Designing a minibinder for a GCN5-related N-acetyltransferase

An exposed beta strand poses a mixed chemical problem: its backbone offers hydrogen bonds, while the side chains around it range from oily to charged. A binder has to cover the oily ones without stripping water from charges it cannot pair. Here the target is a GCN5-related N-acetyltransferase from the Parcubacteria group, and the binder has 85 residues.

Target sequence: MGKKKDTSLSFAIVLREGDEMIGVTSTRNIDHRQGTAVGGILIGRKDLWGTGVGTEATMLSLYYAFTTLNLRKVCSSVYAFNERSIAYQKKCGFREEGRLIRQHRHEFDWVDEILLAVFAEDFQPLWEKFAKDLPE

Starting binder: SFLPSLKRGKYYLILFTVTDPGMSKNEAQRAFVDQVAPEDRERLKEIAEKALDFLEEMDDEPGFDKDATIEDVKDLLDIIEEKEQ

Predicted structure:
């Protein structure tokens, strides 16, 4: 039996200047009965790491999840050593819900996985602040 | 673009894959492609091709199901190619 499909959406992340695709963000395992989903993001341009692209793409994806999909909670996870990803997810309202000890083999080490989540009510004021700084 | 593009920042998001296992095989994705204007389908194909190349080069990350997303993009490309014939 093959891998079971899920309800999902994927977006291309596009840099407006030059109209260049720089990454992909996905919202997967959308469960409208529970109001939940799993979010993830990959940015391919290494020169853009640390420039705020992760934060902006995450804020846009969460806005869609909470308003258009009408979800109440978005989950995420990250390697515990990925401090940059943890930091920008926390800026977007994610909080740690758990830690899976030595869950993955990464190179020559066993590494922890951090489970994160953000709720619609905690996201709303952050979105309002973020949106005030954007032109219409 | 499916989002109002949130053109308020340096970036915008373009929806390009949609899946729903409660529908027949790829029905949701086919419906999405059918609603894309013909002049925009070439851009959708370009996005899908770039996304596939990008995803195949990236390392695995927890929380991002790369294999499932690659499968979705391959299905999208198959659908677009069907409509070109």
């Amino acid at each position: 039996m093959g891998k079971k499909k899920d309800t999902s959406l994927s977006f291309a992340i596009v840099l407006r200047e030059g109209d260049e695709m720089i990454g992909v963000t996905s919202t997967r395992n959308i469960d409208h009965r529970q109001g939940t989903a799993v979010g993830g993001i990959l940015i391919g341009r290494k020169d853009l790491w640390g420039t705020g692209v992760g934060t902006e793409a995450t804020m846009l994806s969460l806005y869609y999840a909470f308003t258009t999909l009408n979800l109440r909670k978005v989950c995420s996870s990250v390697y515990a050593f990925n401090e940059r990803s943890i930091a920008y997810q926390k800026k977007c309202g994610f909080r740690e819900e758990g830690r899976l000890i030595r869950q993955h083999r990464h190179e020559f080490d066993w590494v922890d996985e951090i489970l994160l989540a953000v709720f619609a009510e905690d996201f709303q004021p952050l979105w309002e602040k973020f949106a005030k700084d954007l032109p219409e | 673009s499916f989002l109002p593009s949130l053109k308020r920042g340096k970036y915008y998001l373009i929806l390009f894959t949609v899946t729903d296992p409660g529908m027949s095989k790829n029905e949701a994705q086919r419906a999405f492609v059918d609603q894309v204007a013909p002049e925009d389908r070439e851009r959708l194909k370009e996005i899908a091709e770039k996304a596939l190349d990008f995803l195949e080069e990236m390392d695995d990350e927890p929380g991002f199901d790369k294999d499932a997303t690659i499968e979705d993009v391959k299905d999208l490309l198959d659908i677009i190619e069907e409509k070109e014939q």

All structures and effects on binding here are a prediction model's presumably sensible guesses, not measurements.

At the start, the binder strand from Tyr11 to Thr19 pairs with the target stretch from Ser8 to Arg16, and nearby loops and helices add contacts. Each variant is made from the incumbent, the best design so far, and compared with it.

Q: What happens with leucine in place of both Lys10 and Ala51? Lys10 shares a backbone hydrogen bond with target Arg16, and Ala51 rests against target Met21.

A: The modelled interface deteriorates sharply, and the starting design stays. Leu10 reaches target Leu15 and Val53, and Leu51 adds target Val24, but the binder shifts and its Tyr11 leaves target Ile22 and Val53. The new oily contacts may come at the expense of the original fit, though neither substitution can be blamed alone.

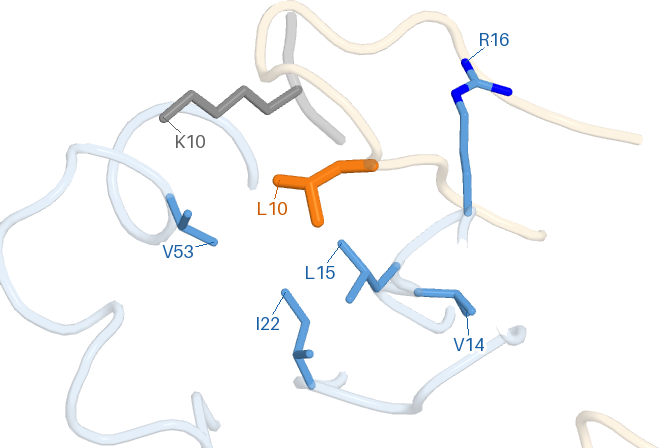
Leucine in place of Lys10 near target Leu15, Arg16 and Val53, with the old binder laid onto the new pose, the old side chain gray, the new one orange and target residues blue. Each close-up shows one of several predicted models, with close polar atoms joined by dashes; the text goes by what most predictions agree on, which may be fewer bonds.

Q: What about threonine in place of Ser5, a strand residue with no lasting target contact?

A: It is predicted to be tolerated, with no gain, and is not kept. Thr5 finds no steady partner either, so its extra methyl group probably has little to act on.

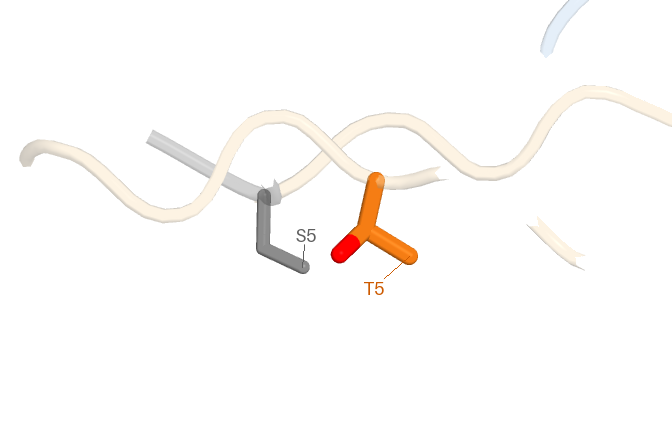
Threonine in place of Ser5, with no target residue near enough to draw.

Q: How does lysine fare in place of Tyr12, which lies against target Val14 and Arg16 and hydrogen-bonds to target Asp19?

A: Predicted binding is stronger, and this variant becomes the incumbent. Lys12 keeps the packing and the backbone bond to target Val14, and forms a salt bridge with Asp19. Lysine plausibly suits the spot because its hydrocarbon stem can pack while its tip reaches the acid. Binder Arg8 and Gly9 also gain hydrogen bonds near the target's C-terminus, which may contribute.

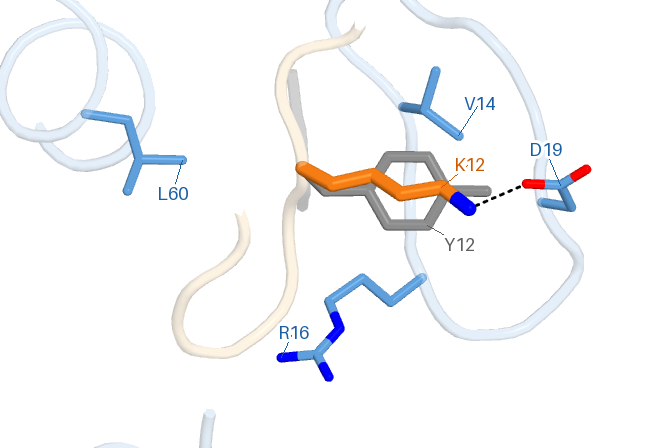
Lysine in place of Tyr12, beside target Val14, Arg16 and Asp19.

Q: What follows from aspartate in place of Leu13 and glutamine in place of Pro62? Leu13 nestles among target Phe11, Ile13, Thr25, Leu60 and Ser61; Pro62, in a loop, meets target Val78, Tyr79, His104 and Glu113.

A: The pair is predicted to be severely damaging and is dropped. Asp13 retains only Phe11 and Leu60, and Gln62 merely grazes the target. Putting a charge in a largely oily hollow is a likely cost, though losing proline's packing and rigidity may matter too.

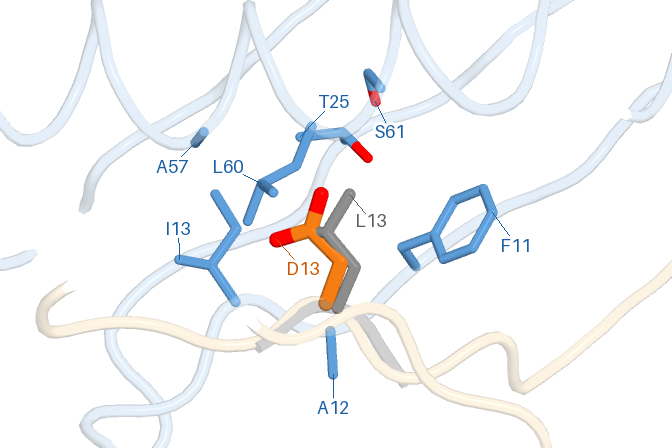
Aspartate in place of Leu13, among target Phe11, Ile13, Thr25 and Leu60.

Q: What if leucine stands in place of both Lys12, the partner of target Asp19, and Met58, a loop residue touching target Leu42?

A: The prediction is about level, so the incumbent stays. Leu12 loses the salt bridge but keeps the backbone bond and packing, while Leu58 only brushes the target. This suggests that the salt bridge is dispensable, at least in this combination.

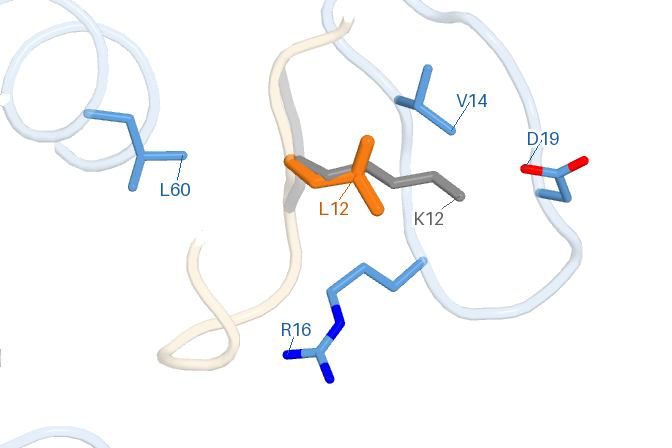
Leucine in place of Lys12, beside target Val14, Arg16 and Asp19.

Q: What comes of valine in place of Leu6 and isoleucine in place of Phe54? Leu6, on a strand, touches target Leu60 and Tyr63; Phe54, on a helix, covers target Met21, Ile22, Gly23 and Gly44.

A: The modelled interface improves, and both substitutions join Lys12 in the incumbent. Val6 sits against target Leu60 and Tyr64, Ile54 keeps Met21 and Gly23, and binder Met58 and Lys66 gain target Ile43 and Leu42, respectively. Smaller hydrophobic side chains may let their neighbours settle, but the credit cannot be divided.

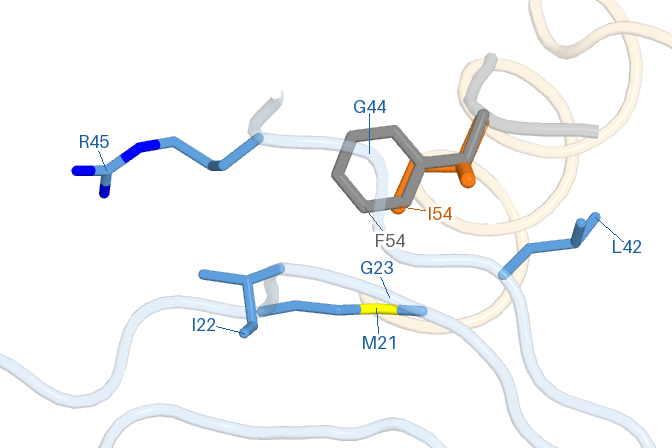
Isoleucine in place of Phe54, near target Met21, Ile22, Gly23 and Gly44.

Q: What about glutamate in place of Lys12, which pairs with target Asp19, and leucine in place of Ala51, now only skimming target Met21 and Val24?

A: This variant comes out behind in the prediction and is set aside. Glu12 keeps its backbone bond but loses the salt bridge and the packing against target Val14; Leu51 meets target Ala12 and Val24. Repulsion from Asp19 is a plausible cause, as is added bulk at binder position 51.

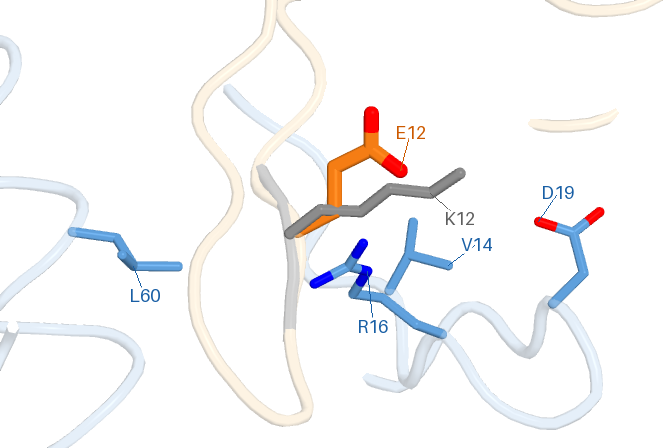
Glutamate in place of Lys12, beside target Val14, Arg16 and Asp19.

Q: What does glutamate do in place of Arg30, a helix residue without a steady target partner?

A: Predicted binding is essentially unchanged, and Arg30 stays. Glu30 has no lasting contact either, which probably explains why reversing the charge matters so little.

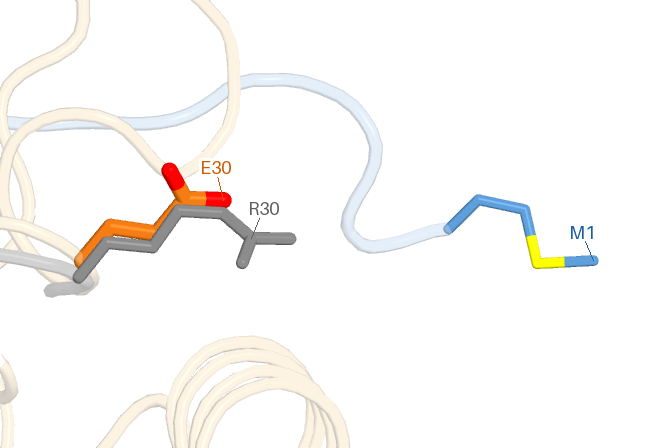
Glutamate in place of Arg30, with target Met1.

Q: How does glutamate fare in place of Thr69, a helix residue that hydrogen-bonds to target Arg28?

A: It is predicted to be tolerated but no better, and is not adopted. Glu69 forms a salt bridge with Arg28 and hydrogen bonds with target Ser10 and Ser26. Meanwhile binder Thr17 loses hydrogen bonds to Ser10, so gains and losses may cancel.

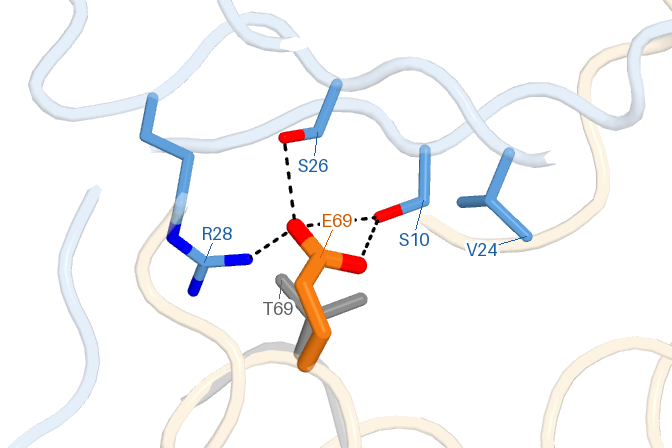
Glutamate in place of Thr69, near target Ser10, Ser26 and Arg28.

Q: And lysine in place of Arg30, which makes no regular contact with the target?

A: The variant ties in the prediction, leaving the incumbent as it is. Lys30 preserves the charge and likewise has no steady partner, consistent with a position outside the interface.

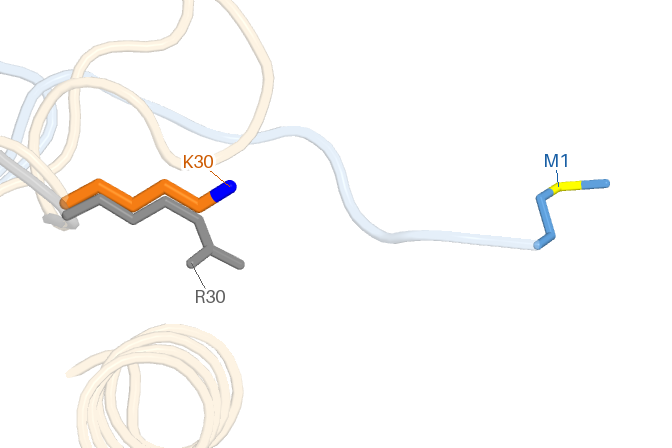
Lysine in place of Arg30, with target Met1.

Q: What happens with tryptophan in place of Tyr11 and lysine in place of Ala51? Tyr11 lies against target Leu15, Ile22, Val53 and Glu56, while Ala51 grazes target Met21 and Val24.

A: Predicted binding is much weaker, and neither is kept. Trp11 adds target Ile13 and Val14 and a hydrogen bond to Glu56; Lys51 bonds to target Ser10 and touches Val24. Yet binder Leu13, Thr17 and Pro21 each lose a contact. The larger side chains may disturb the fit along the paired strand, despite making more contacts themselves.

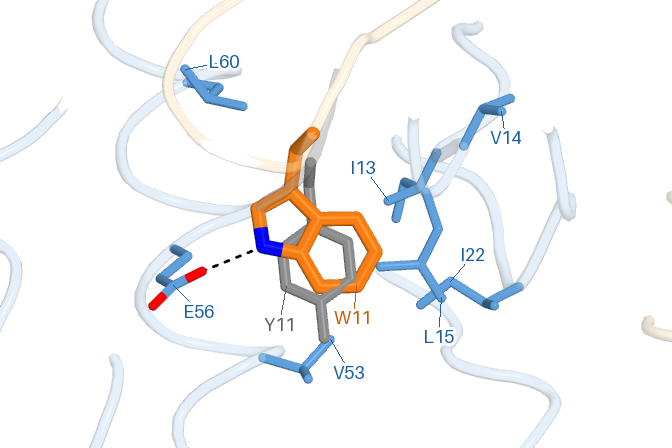
Tryptophan in place of Tyr11, among target Leu15, Ile22, Val53 and Glu56.

Q: What about tryptophan in place of Arg8 and arginine in place of Leu13? Arg8 lies along the target's C-terminal stretch from Trp127 and forms a salt bridge with its Glu136; Leu13 occupies the hollow by target Phe11, Ile13 and Leu60.

A: Together they are predicted to diminish binding, so the incumbent holds. Trp8 touches only target Leu60, Arg13 lies against target Phe11 and Tyr64, and binder Val6 loses its packing. Releasing the target's tail and bringing a charge to an oily site could each account for the decline.

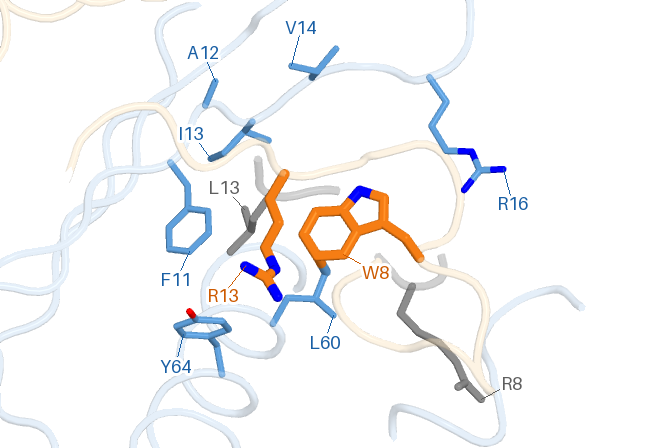
Tryptophan in place of Arg8 and arginine in place of Leu13, near target Phe11, Leu60 and Tyr64.

Q: What follows from glutamate in place of Pro21 and methionine in place of Phe64? Both sit in loops, Pro21 against target Lys3 and Lys5 to Thr7, and Phe64 against target Thr25, Ser26 and Gly40 to Leu42.

A: The modelled interface is about as good as before, and neither is carried forward. Glu21 touches target Asp6 and makes a backbone hydrogen bond to Thr7. Met64 covers target Val24 and Gly40 to Leu42, suggesting that a flexible hydrophobic chain can stand in for the ring.

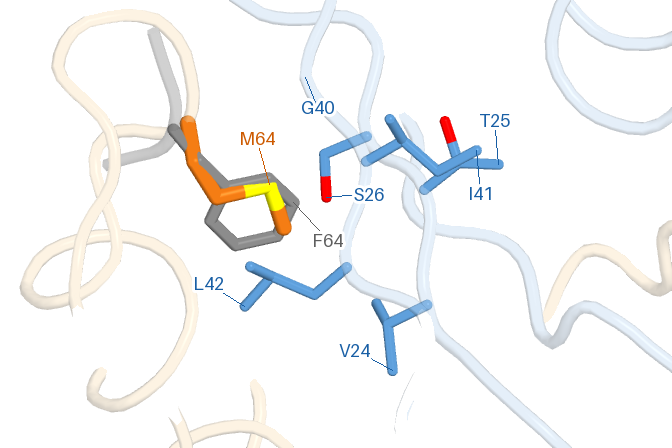
Methionine in place of Phe64, near target Val24, Gly40, Ile41 and Leu42.

Q: What comes of glutamate in place of Lys7, which sits near the like charge of target Arg16, and glutamine in place of Gly22, which brushes target Lys3?

A: Predicted binding hardly moves, and the incumbent remains. Glu7 forms a salt bridge with Arg16, Gln22 has no steady partner, and binder Arg8 loses target Trp127. The new charge pair may earn little because water competes for both partners.

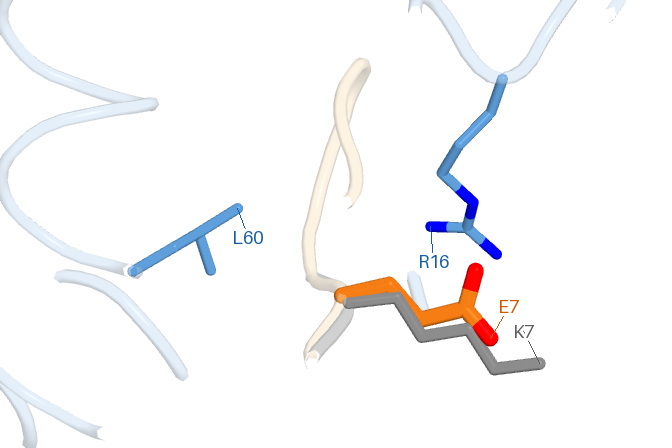
Glutamate in place of Lys7, with target Arg16 and Leu60.

Q: How does valine fare in place of Glu61, a loop residue resting on target Leu42?

A: It comes out level in the prediction and is not retained. Val61 only skims target Leu42 and Tyr79, so this side chain probably contributes little.

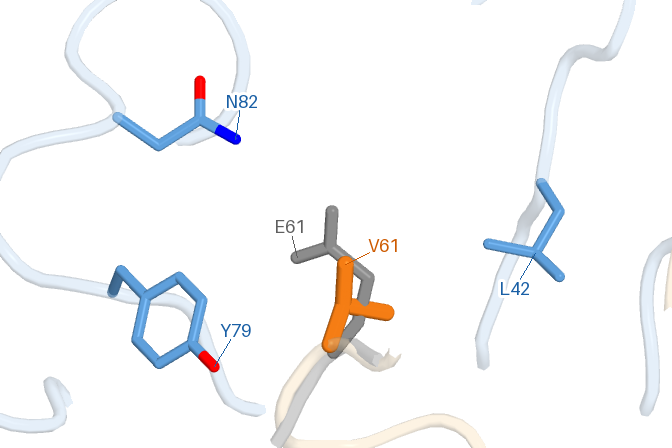
Valine in place of Glu61, near target Leu42, Tyr79 and Asn82.

Q: What about tyrosine in place of Arg43, which forms a salt bridge from a helix to target Asp19, and glutamine in place of Asp65, a loop residue grazing target Arg28?

A: The pair is predicted to be tolerated, without displacing the incumbent. Tyr43 scarcely reaches Asp19, while Gln65 lies against Arg28 and hydrogen-bonds to target Asn29. A gain may offset a loss, or both may be minor.

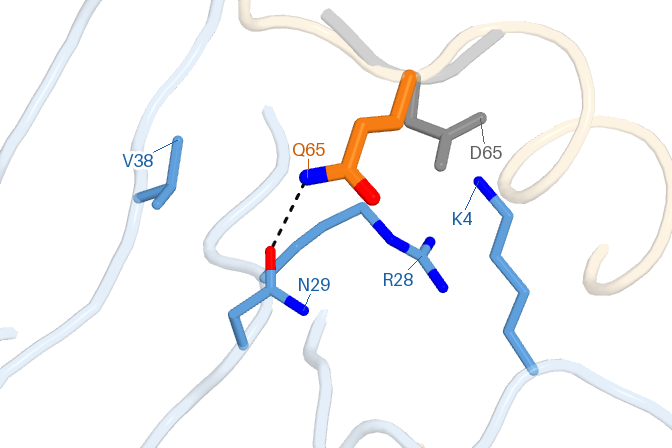
Glutamine in place of Asp65, near target Arg28 and Asn29.

Q: What happens with serine in place of Glu71 and asparagine in place of Asp75, two helix residues that form salt bridges with target Lys4?

A: The modelled interface deteriorates, and the acids stay. Neither new residue holds a target contact, and binder Thr17 loses hydrogen bonds to target Ser10. The acidic patch probably helps to hold the target's lysine-rich N-terminus, although the two substitutions are not tested separately.

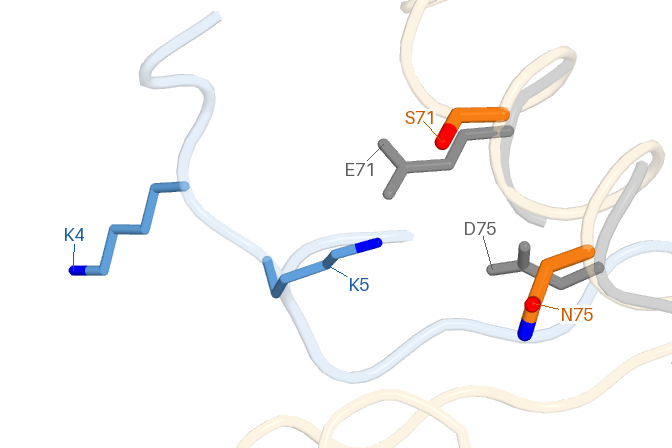
Serine in place of Glu71 and asparagine in place of Asp75, with target Lys4 and Lys5.

The best design overall carries valine in place of Leu6, lysine in place of Tyr12 and isoleucine in place of Phe54. It comes out far ahead of the start in the prediction, with a confidently modelled interface.

Final binder: SFLPSVKRGKYKLILFTVTDPGMSKNEAQRAFVDQVAPEDRERLKEIAEKALDILEEMDDEPGFDKDATIEDVKDLLDIIEEKEQ

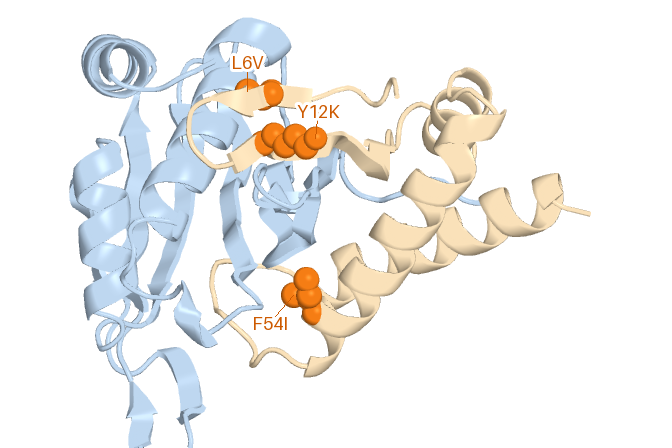
The whole final complex, with the target pale blue, the binder pale orange and side chains that differ from the start as orange spheres.

The predictions favor a binder that pairs its strand at positions 11 to 19 with the target's backbone and surrounds it with well-fitted hydrophobic side chains. On the binder, that means leucine at 13 for the hollow by target Phe11 and Leu60, tyrosine at 11, phenylalanine or methionine at 64, and the combination of valine at 6 and isoleucine at 54. Among charged residues, they favor lysine at 12 facing target Asp19, though leucine appears acceptable, along with arginine at 8 for the target's C-terminus and acids at 71 and 75 for target Lys4.

They disfavor a charge at binder position 13, an acid at 12, and extra bulk at 11 or 51, and they suggest keeping Lys10 and Pro62, although each of these lessons rests on paired substitutions. New salt bridges from positions 7 and 69 bring no clear predicted gain, so preserving the fit along the strand appears to matter more than adding contacts.